# Tuning an antibody Fv against a thioredoxin-like fold protein

The target is a thioredoxin-like fold domain-containing protein from Pseudomonadota.

Target sequence: MYAEKMNDKTMKLTLIGTGEPLLRLQKRLGCAATELGVTLQLDIEKDPGAVGLRYEQTPAVLAQGRCIVIGLPRTEEIVALLHALPETKAGAQE

Starting Fv, numbered sequentially along each chain: VH: EVQLVESGGGLVQPGGSLRLSCAASGFTLSRYLMHWVRQAPGKGLEWVGLIVASKGLTIYDPKFQDRATISADNSKNTAYLQMNSLRAEDTAVYYCARSENGVLDYWGQGTLVTVSS VL: DIQMTQSPSSLSASVGDRVTITCRASRDIYNFLNWYQQKPGKAPKVLIYYTDNLEEGVPSRFSGSGSGTDYTLTISSLQPEDFATYYCLQFLKFPYTFGQGTKVEIK

Predicted starting complex, target first:
């Protein structure tokens, strides 16, 4: 079994919400990031209205200006959702 | 050119098993989610499940979870669907598709499975 | 599981007609909805993703709209190649679920 990171990609995500639901989502994101071998760079926005969301859509995650998670999916579902994101230009070979 | 080709369909007896293949070309299978979707004759589309090929992680519609296994062989750029304990209601065309951000943008042509005694 | 109900199940229309197909979700899906077209004997093809984004190469007569639980696919002027079955798909939560389909036939 190996534990070495497959690559050193950084994902920039914005978490939307407050309270214990947000903390649960943040924990699940951390677990998913470990599974994917990526580093998360997290910003937190407490006001869903600031990003065009309603309170009922929280907790939520935005990536690349798009909402990719609403609510509290299981960690394995978050792995699939993060894996499916288009690659960012930050680490691209350009 | 992106292409997906399913194979392995055919006639199977009730209680039997089958293994379908989805050969991908024009892209690296491990960079996408690979889905299986089926369609019974004259009926609508039904999502079976997916695989994150690089990690082997699978997600299924619960109604298939006890009978279906999705897998991938990254060296062959191929995904698989194994179905066990087949019944007549499993008769369908089985498609594979890739996705990015929830968009199933490329599909294979489908392979027909007929479950009949 | 989130259920998707399309209406109508089928319709007959003439070339040039405006066609509207609706999907209703059993709960809010927050625009996590795609539209697919399927011709007989062929695989589905994505038309619209994330409610209102037109897939590259899809004619501009197709458009999508909606929010909450109610979503609409519109074909502004039906063409001969548009006679097909149309499906919506929600992708908010696993399992992904399709509507039952809407068959558009020549009248």
């Amino acid at each position: 079994m190996y534990a070495e990171k497959m690559n050193d990609k950084t994902m920039k995500l914005t978490l939307i919400g407050t309270g214990e639901p947000l903390l649960r989502l943040q924990k699940r994101l951390g677990c998913a990031a470990t599974e994917l071998g990526v580093t998360l760079q997290l910003d937190i926005e407490k006001d869903p209205g600031a990003v065009g969301l309603r309170y009922e859509q929280t907790p939520a995650v935005l990536a690349q200006g798009r909402c990719i998670v609403i609510g509290l999916p299981r960690t394995e579902e978050i792995v699939a959702l993060l894996h499916a994101l288009p690659e960012t230009k930050a680490g691209a070979q350009e | 050119e992106v292409q997906l080709v399913e194979s392995g369909g055919g006639l199977v007896q009730p209680g039997g098993s089958l293994r379908l293949s989805c050969a991908a070309s024009g892209f690296t299978l491990s960079r996408y989610l690979m889905h299986w979707v089926r369609q019974a004759p004259g009926k609508g589309l039904e999502w079976v499940g997916l695989i994150v090929a690089s990690k082997g992680l699978t997600i299924y519609d619960p109604k298939f979870q006890d009978r279906a296994t999705i897998s991938a062989d990254n060296s062959k750029n191929t995904a698989y669907l194994q179905m066990n304990s087949l019944r007549a209601e499993d008769t369908a065309v089985y498609y594979c598709a890739r996705s990015e951000n929830g968009v199933l943008d490329y599909w294979g042509q489908g392979t027909l499975v007929t479950v009949s005694s | 599981d989130i259920q998707m109900t399309q209406s109508p199940s089928s319709l007959s229309a003439s070339v040039g007609d405006r066609v509207t197909i609706t999907c209703r979700a059993s709960r809010d899906i927050y625009n996590f909805l795609n539209w697919y077209q399927q011709k007989p004997g062929k695989a589905p093809k994505v038309l619209i993703y994330y409610t209102d984004n037109l897939e590259e190469g899809v004619p501009s007569r197709f458009s999508g709209s909606g929010s909450g639980t109610d979503y609409t696919l519109t074909i502004s002027s039906l063409q001969p190649e548009d006679f097909a079955t149309y499906y919506c798909l929600q992708f908010l939560k696993f399992p992904y679920t399709f509507g039952q389909g809407t068959k558009v036939e020549i009248k």

Every structure and binding effect below is a computer prediction, not a measurement.

## The light-chain aromatics

The first variant is light-chain F94L in CDR-L3, where Phe94 rests against target Glu77 and Leu81. It is predicted to bind far worse than the starting design. The model finds no reliable placement for the Fv, so there are no new contacts to read. Leucine is still hydrophobic, but probably cannot cover this helix as the broad ring does.

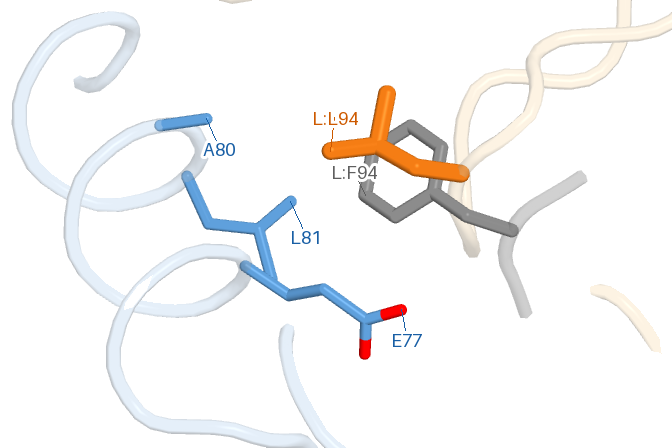
Light-chain F94L near target Glu77, Ala80 and Leu81, with the old side chain gray, the new one orange and target residues blue. The close-ups each come from a single predicted structure, whose polar contacts are dashed; the text counts only contacts that most of the models share.

Light-chain Y50I changes a CDR-L2 tyrosine that lies against target Arg66 and hydrogen-bonds to the Cys67 backbone. Computed binding drops sharply, leaving the starting design as the incumbent, the best so far. The binding geometry is again uncertain. Isoleucine has neither a flat face for the arginine nor a hydroxyl for the backbone, and either loss could matter.

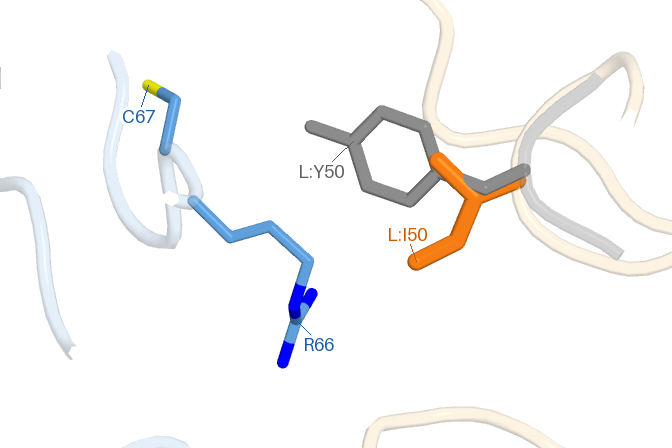
Light-chain Y50I beside target Arg66 and Cys67.

## CDR-H3

Heavy-chain G102F adds a side chain where glycine has no consistent target contact. This is predicted to boost binding greatly, and it becomes the incumbent. Phe102 nestles among target Ile68, Leu81, Ala84 and Leu85, while heavy-chain Leu33 gains contact with target His83. The ring likely fills a hydrophobic patch between strand and helix that glycine leaves uncovered.

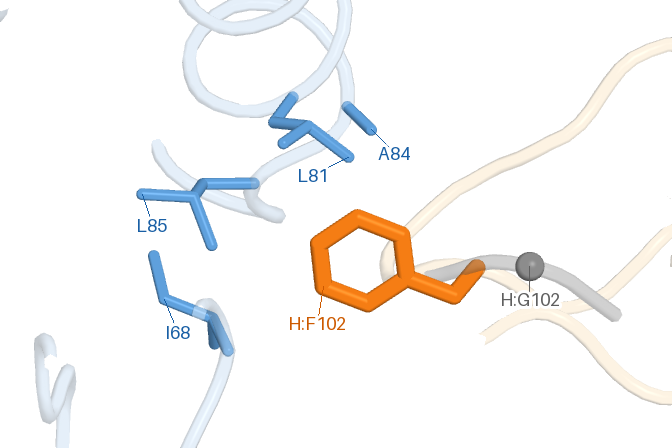
Heavy-chain G102F among target Ile68, Leu81, Ala84 and Leu85.

Next is heavy-chain E100Y, at a glutamate that now only grazes target Ala84 and Pro86. Computed binding goes up, so Tyr100 is carried forward with Phe102. The tyrosine settles against Pro86. Aromatic faces pair well with proline rings, which plausibly explains the gain.

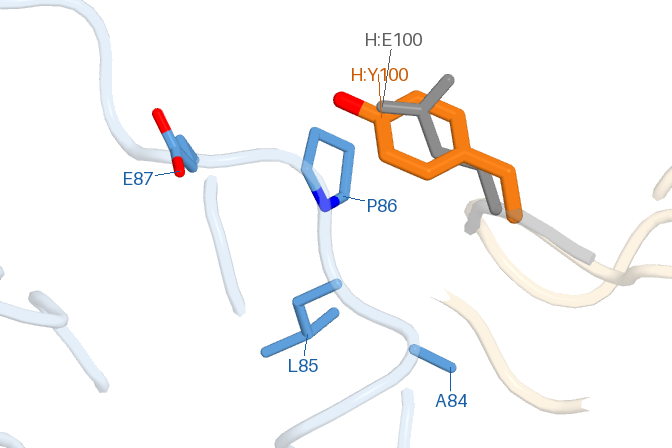
Heavy-chain E100Y near target Ala84, Leu85, Pro86 and Glu87.

## Along the target helix

Heavy-chain S30T alters a CDR-H1 serine whose backbone hydrogen-bonds to target His83. Predicted binding is essentially unchanged, and serine stays. Threonine makes the same bond, as is reasonable for a contact that does not use the side chain.

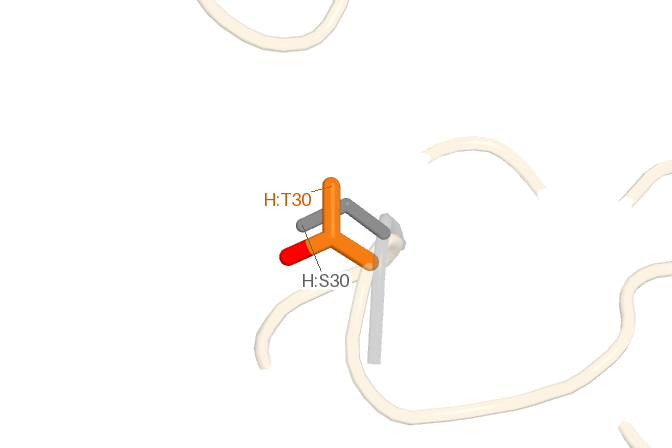
Heavy-chain S30T, with no target residue close enough to draw.

Light-chain Y96H replaces a CDR-L3 tyrosine that just brushes target Leu81. By the model, this variant is much less likely to bind. His96 has no stable target contact, and light-chain Phe94 loses its hold on Leu81. The tyrosine may therefore matter mainly as a brace for its neighbor.

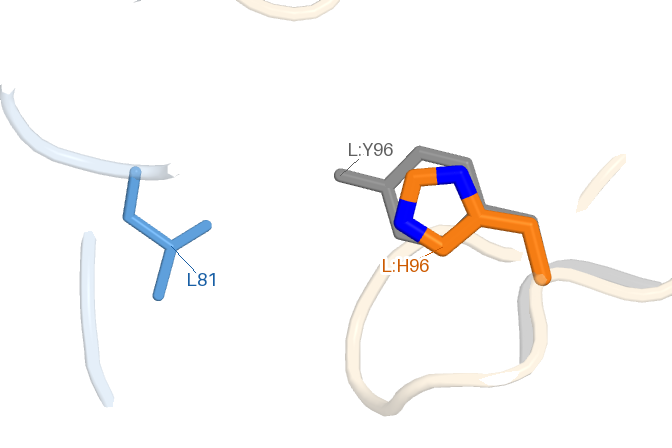
Light-chain Y96H near target Leu81.

Heavy-chain Y100E/N101L changes two residues that touch target Pro86, with Asn101 also bonding backbone to backbone with target Ala84. The pair is predicted to diminish binding. Those contacts all survive, so they do not explain the result. Undoing the earlier tyrosine gain is a plausible cause, though Leu101 may contribute.

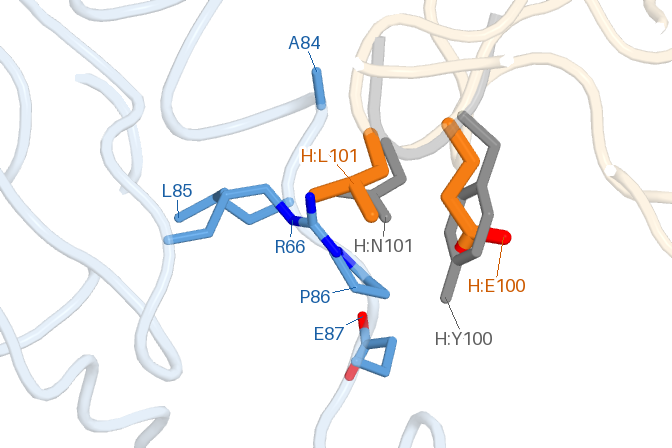
Heavy-chain Y100E/N101L near target Arg66, Ala84 and Pro86.

Heavy-chain L33I/F102T alters the CDR-H1 leucine on target Ala80, His83 and Ala84, along with the phenylalanine in the hydrophobic patch. Computed binding falls steeply. Ile33 keeps the leucine's partners, but Thr102 only skims Ala84. Heavy-chain Ser30 also loses its bond to target His83, heavy-chain Arg31 its salt bridge to target Glu87, and light-chain Phe32 its contact with target Ile70. Emptying the patch may loosen the wider interface, although the two mutations cannot be separated.

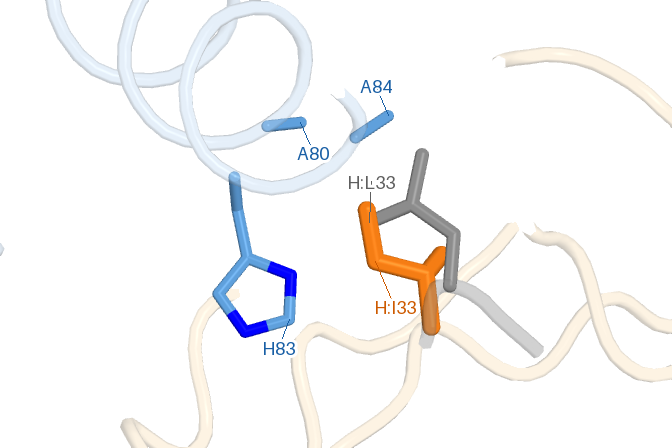
Heavy-chain L33I beside target Ala80, His83 and Ala84.

## The CDR-L1 edge

Light-chain Y30N swaps out a tyrosine lying across target Gln57 and Ile70. The variant is predicted to bind worse. Asn30 still touches Ile70 and now hydrogen-bonds to Gln57, but that bond, which must compete with water, apparently does not repay the loss of the ring.

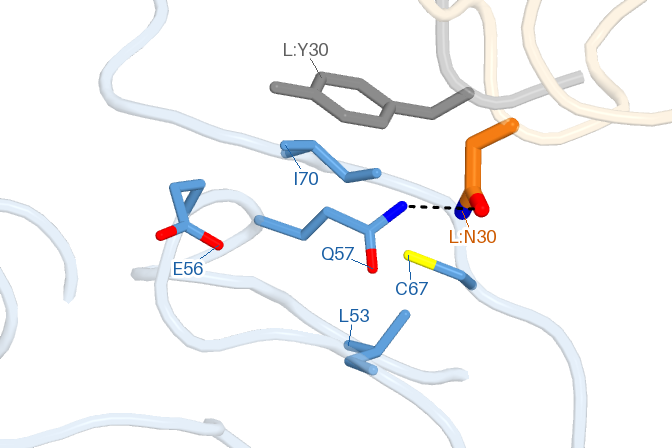
Light-chain Y30N near target Glu56, Gln57 and Ile70.

## Around heavy-chain position 33

In heavy-chain L33R/I59G, the old leucine contacts target Ala80, His83 and Ala84, and the CDR-H2 isoleucine leans on target Glu77. Binding is predicted to be far worse, and no trustworthy complex emerges. Arginine may be too long and charged for this spot, while glycine removes a packing side chain altogether.

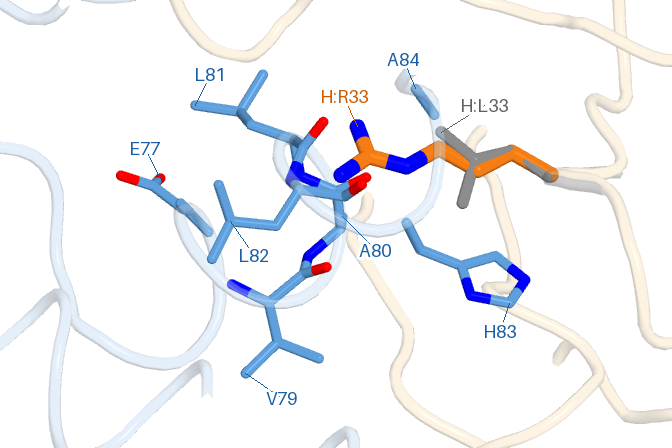
Heavy-chain L33R, overlaid on the incumbent's pose, near target Ala80, His83 and Ala84.

Heavy-chain L33N/S99D changes that same helix-facing leucine and a CDR-H3 serine with no lasting target contact. This variant is predicted to bind better and becomes the incumbent. Asn33 hydrogen-bonds to target His83 and the Ala80 backbone, heavy-chain Ser54 gains its own bond to His83, and Asp99 lightly touches target Ala84. A compact amide seems to suit these polar groups, but the gain belongs to the pair.

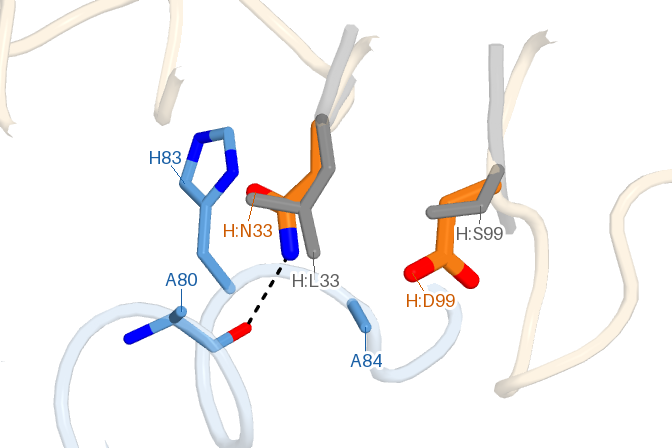
Heavy-chain L33N/S99D beside target Ala80, His83 and Ala84.

Heavy-chain N33E/Y100E replaces the asparagine bonded to target Ala80 and His83 and the tyrosine on target Pro86. Computed binding goes down a long way, and the model cannot place the Fv with confidence. Glutamate cannot donate a hydrogen bond to a backbone carbonyl as asparagine can, and two more acids near heavy-chain Asp99 may concentrate too much negative charge.

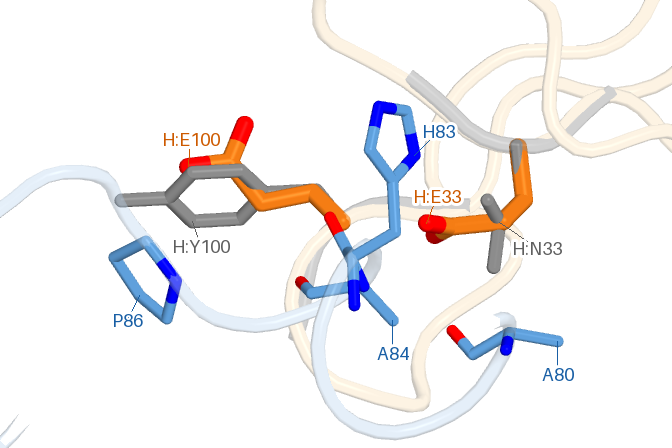
Heavy-chain N33E/Y100E, overlaid on the incumbent's pose, near target Ala80, His83 and Pro86.

## Across both chains

Heavy-chain Y100F comes with light-chain Y30L. The first tyrosine sits on target Pro86, the second on target Gln57 and Ile70. The combination is less likely to bind, by the model. Both replacements keep their partners, so the contacts offer no explanation. A preference for a ring at light-chain position 30 would fit Y30N too, but the lost Tyr100 hydroxyl could also count.

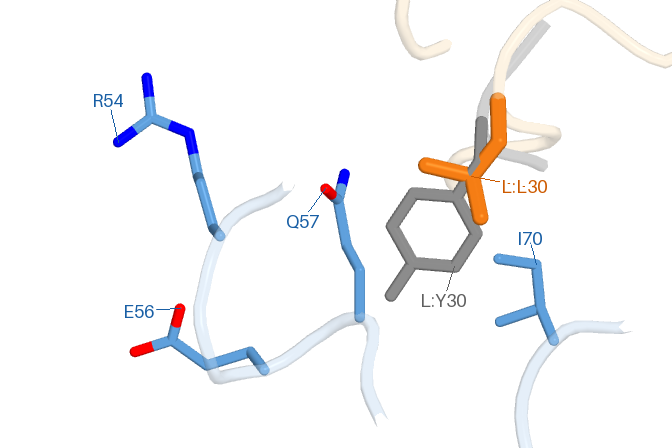
Light-chain Y30L near target Arg54, Gln57 and Ile70.

Heavy-chain R31S removes the CDR-H1 arginine that forms a salt bridge with target Glu87. Computed binding holds about level, and the incumbent stays. Ser31 loses the bridge and barely reaches target His83. The charge pair probably adds little, as is common when water can solvate both partners.

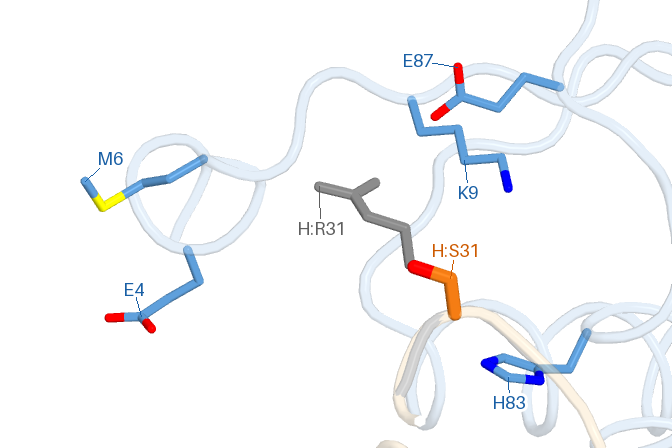
Heavy-chain R31S near target His83 and Glu87.

Heavy-chain N33L, at the residue bonded to target Ala80 and His83, is paired with light-chain Y50M, at the tyrosine on target Arg66 and Cys67. Together they are predicted to diminish binding. Leu33 trades hydrogen bonds for its earlier packing, heavy-chain Ser54 loses its bond to His83, and Met50 only grazes Arg66. A new bond from heavy-chain Asn101 to Arg66 seems insufficient to offset losses on both chains.

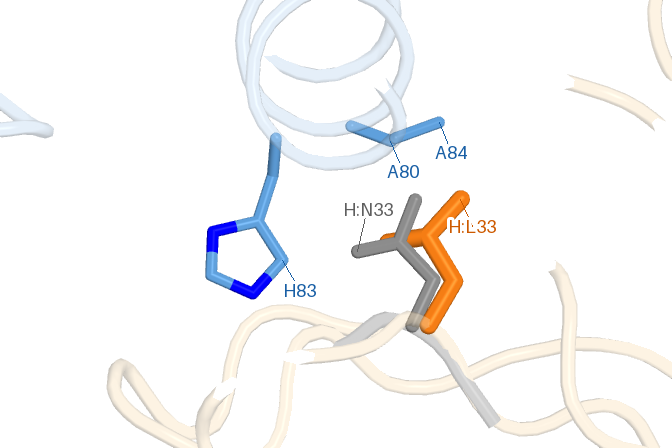
Heavy-chain N33L beside target Ala80, His83 and Ala84.

## The end of the helix and the adjoining loop

Heavy-chain N101F/F102L changes the asparagine on target Ala84 and Pro86 and the phenylalanine on target Ile68, Leu81, Ala84 and Leu85. Predicted binding stays about the same, so neither is kept. Leu102 reaches only Ile68 and Leu81. Phe101 retains the Ala84 backbone bond, touches target Gln64, Arg66, Leu85 and Pro86, and bonds to Arg66 through its backbone. Light-chain Tyr49 also meets Arg66. These additions may balance thinner coverage of the patch.

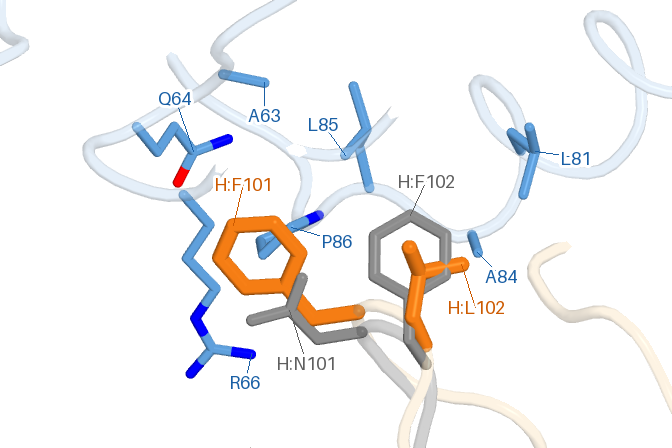
Heavy-chain N101F/F102L among target Gln64, Arg66, Leu81, Leu85 and Pro86.

Heavy-chain R31K revisits the arginine paired with target Glu87. Computed binding hardly moves, and arginine stays. Lysine preserves the salt bridge, but since serine does about as well without it, the position appears tolerant.

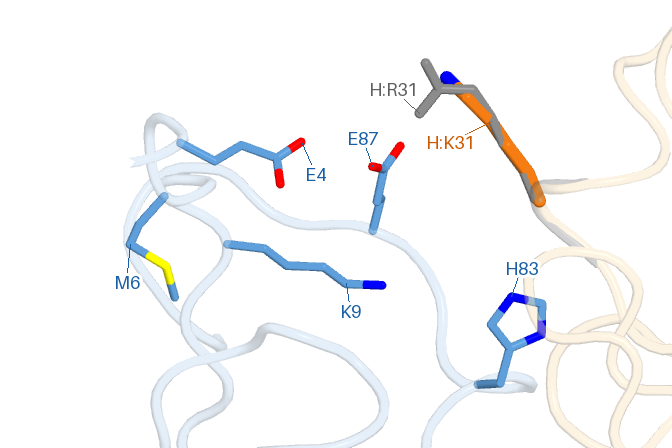
Heavy-chain R31K near target His83 and Glu87.

## The whole interface

The best design carries heavy-chain L33N/S99D/E100Y/G102F with an unchanged light chain. It is predicted to bind far better than the start, and its interface is modelled with confidence.

Final Fv: VH: EVQLVESGGGLVQPGGSLRLSCAASGFTLSRYNMHWVRQAPGKGLEWVGLIVASKGLTIYDPKFQDRATISADNSKNTAYLQMNSLRAEDTAVYYCARDYNFVLDYWGQGTLVTVSS VL: DIQMTQSPSSLSASVGDRVTITCRASRDIYNFLNWYQQKPGKAPKVLIYYTDNLEEGVPSRFSGSGSGTDYTLTISSLQPEDFATYYCLQFLKFPYTFGQGTKVEIK

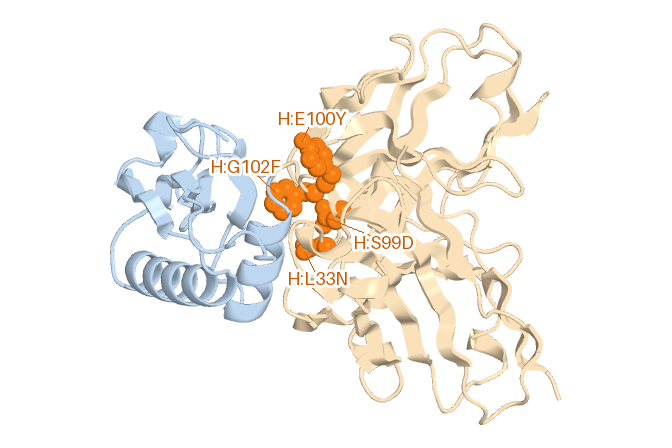
The final complex, with the target pale blue, the binder pale orange and side chains that differ from the start as orange spheres.

The predictions most clearly favor a large hydrophobic side chain at heavy-chain position 102, covering target Ile68, Leu81, Ala84 and Leu85. Phenylalanine serves well, as does leucine when accompanied by heavy-chain Phe101. They also favor heavy-chain Tyr100 against target Pro86, and heavy-chain Asn33 together with Asp99, the amide bonding to target Ala80 and His83.

On the light chain, the model prefers the existing aromatics: Phe94 on target Glu77 and Leu81 with Tyr96 beside it, Tyr50 on target Arg66 and Cys67, and Tyr30 on target Gln57 and Ile70. It argues against shrinking these rings, and probably against a small residue at heavy-chain 102 or a long charged one at heavy-chain 33, though the charged residues appear only in double mutants. Heavy-chain positions 30 and 31 accept the substitutions tried with little predicted effect.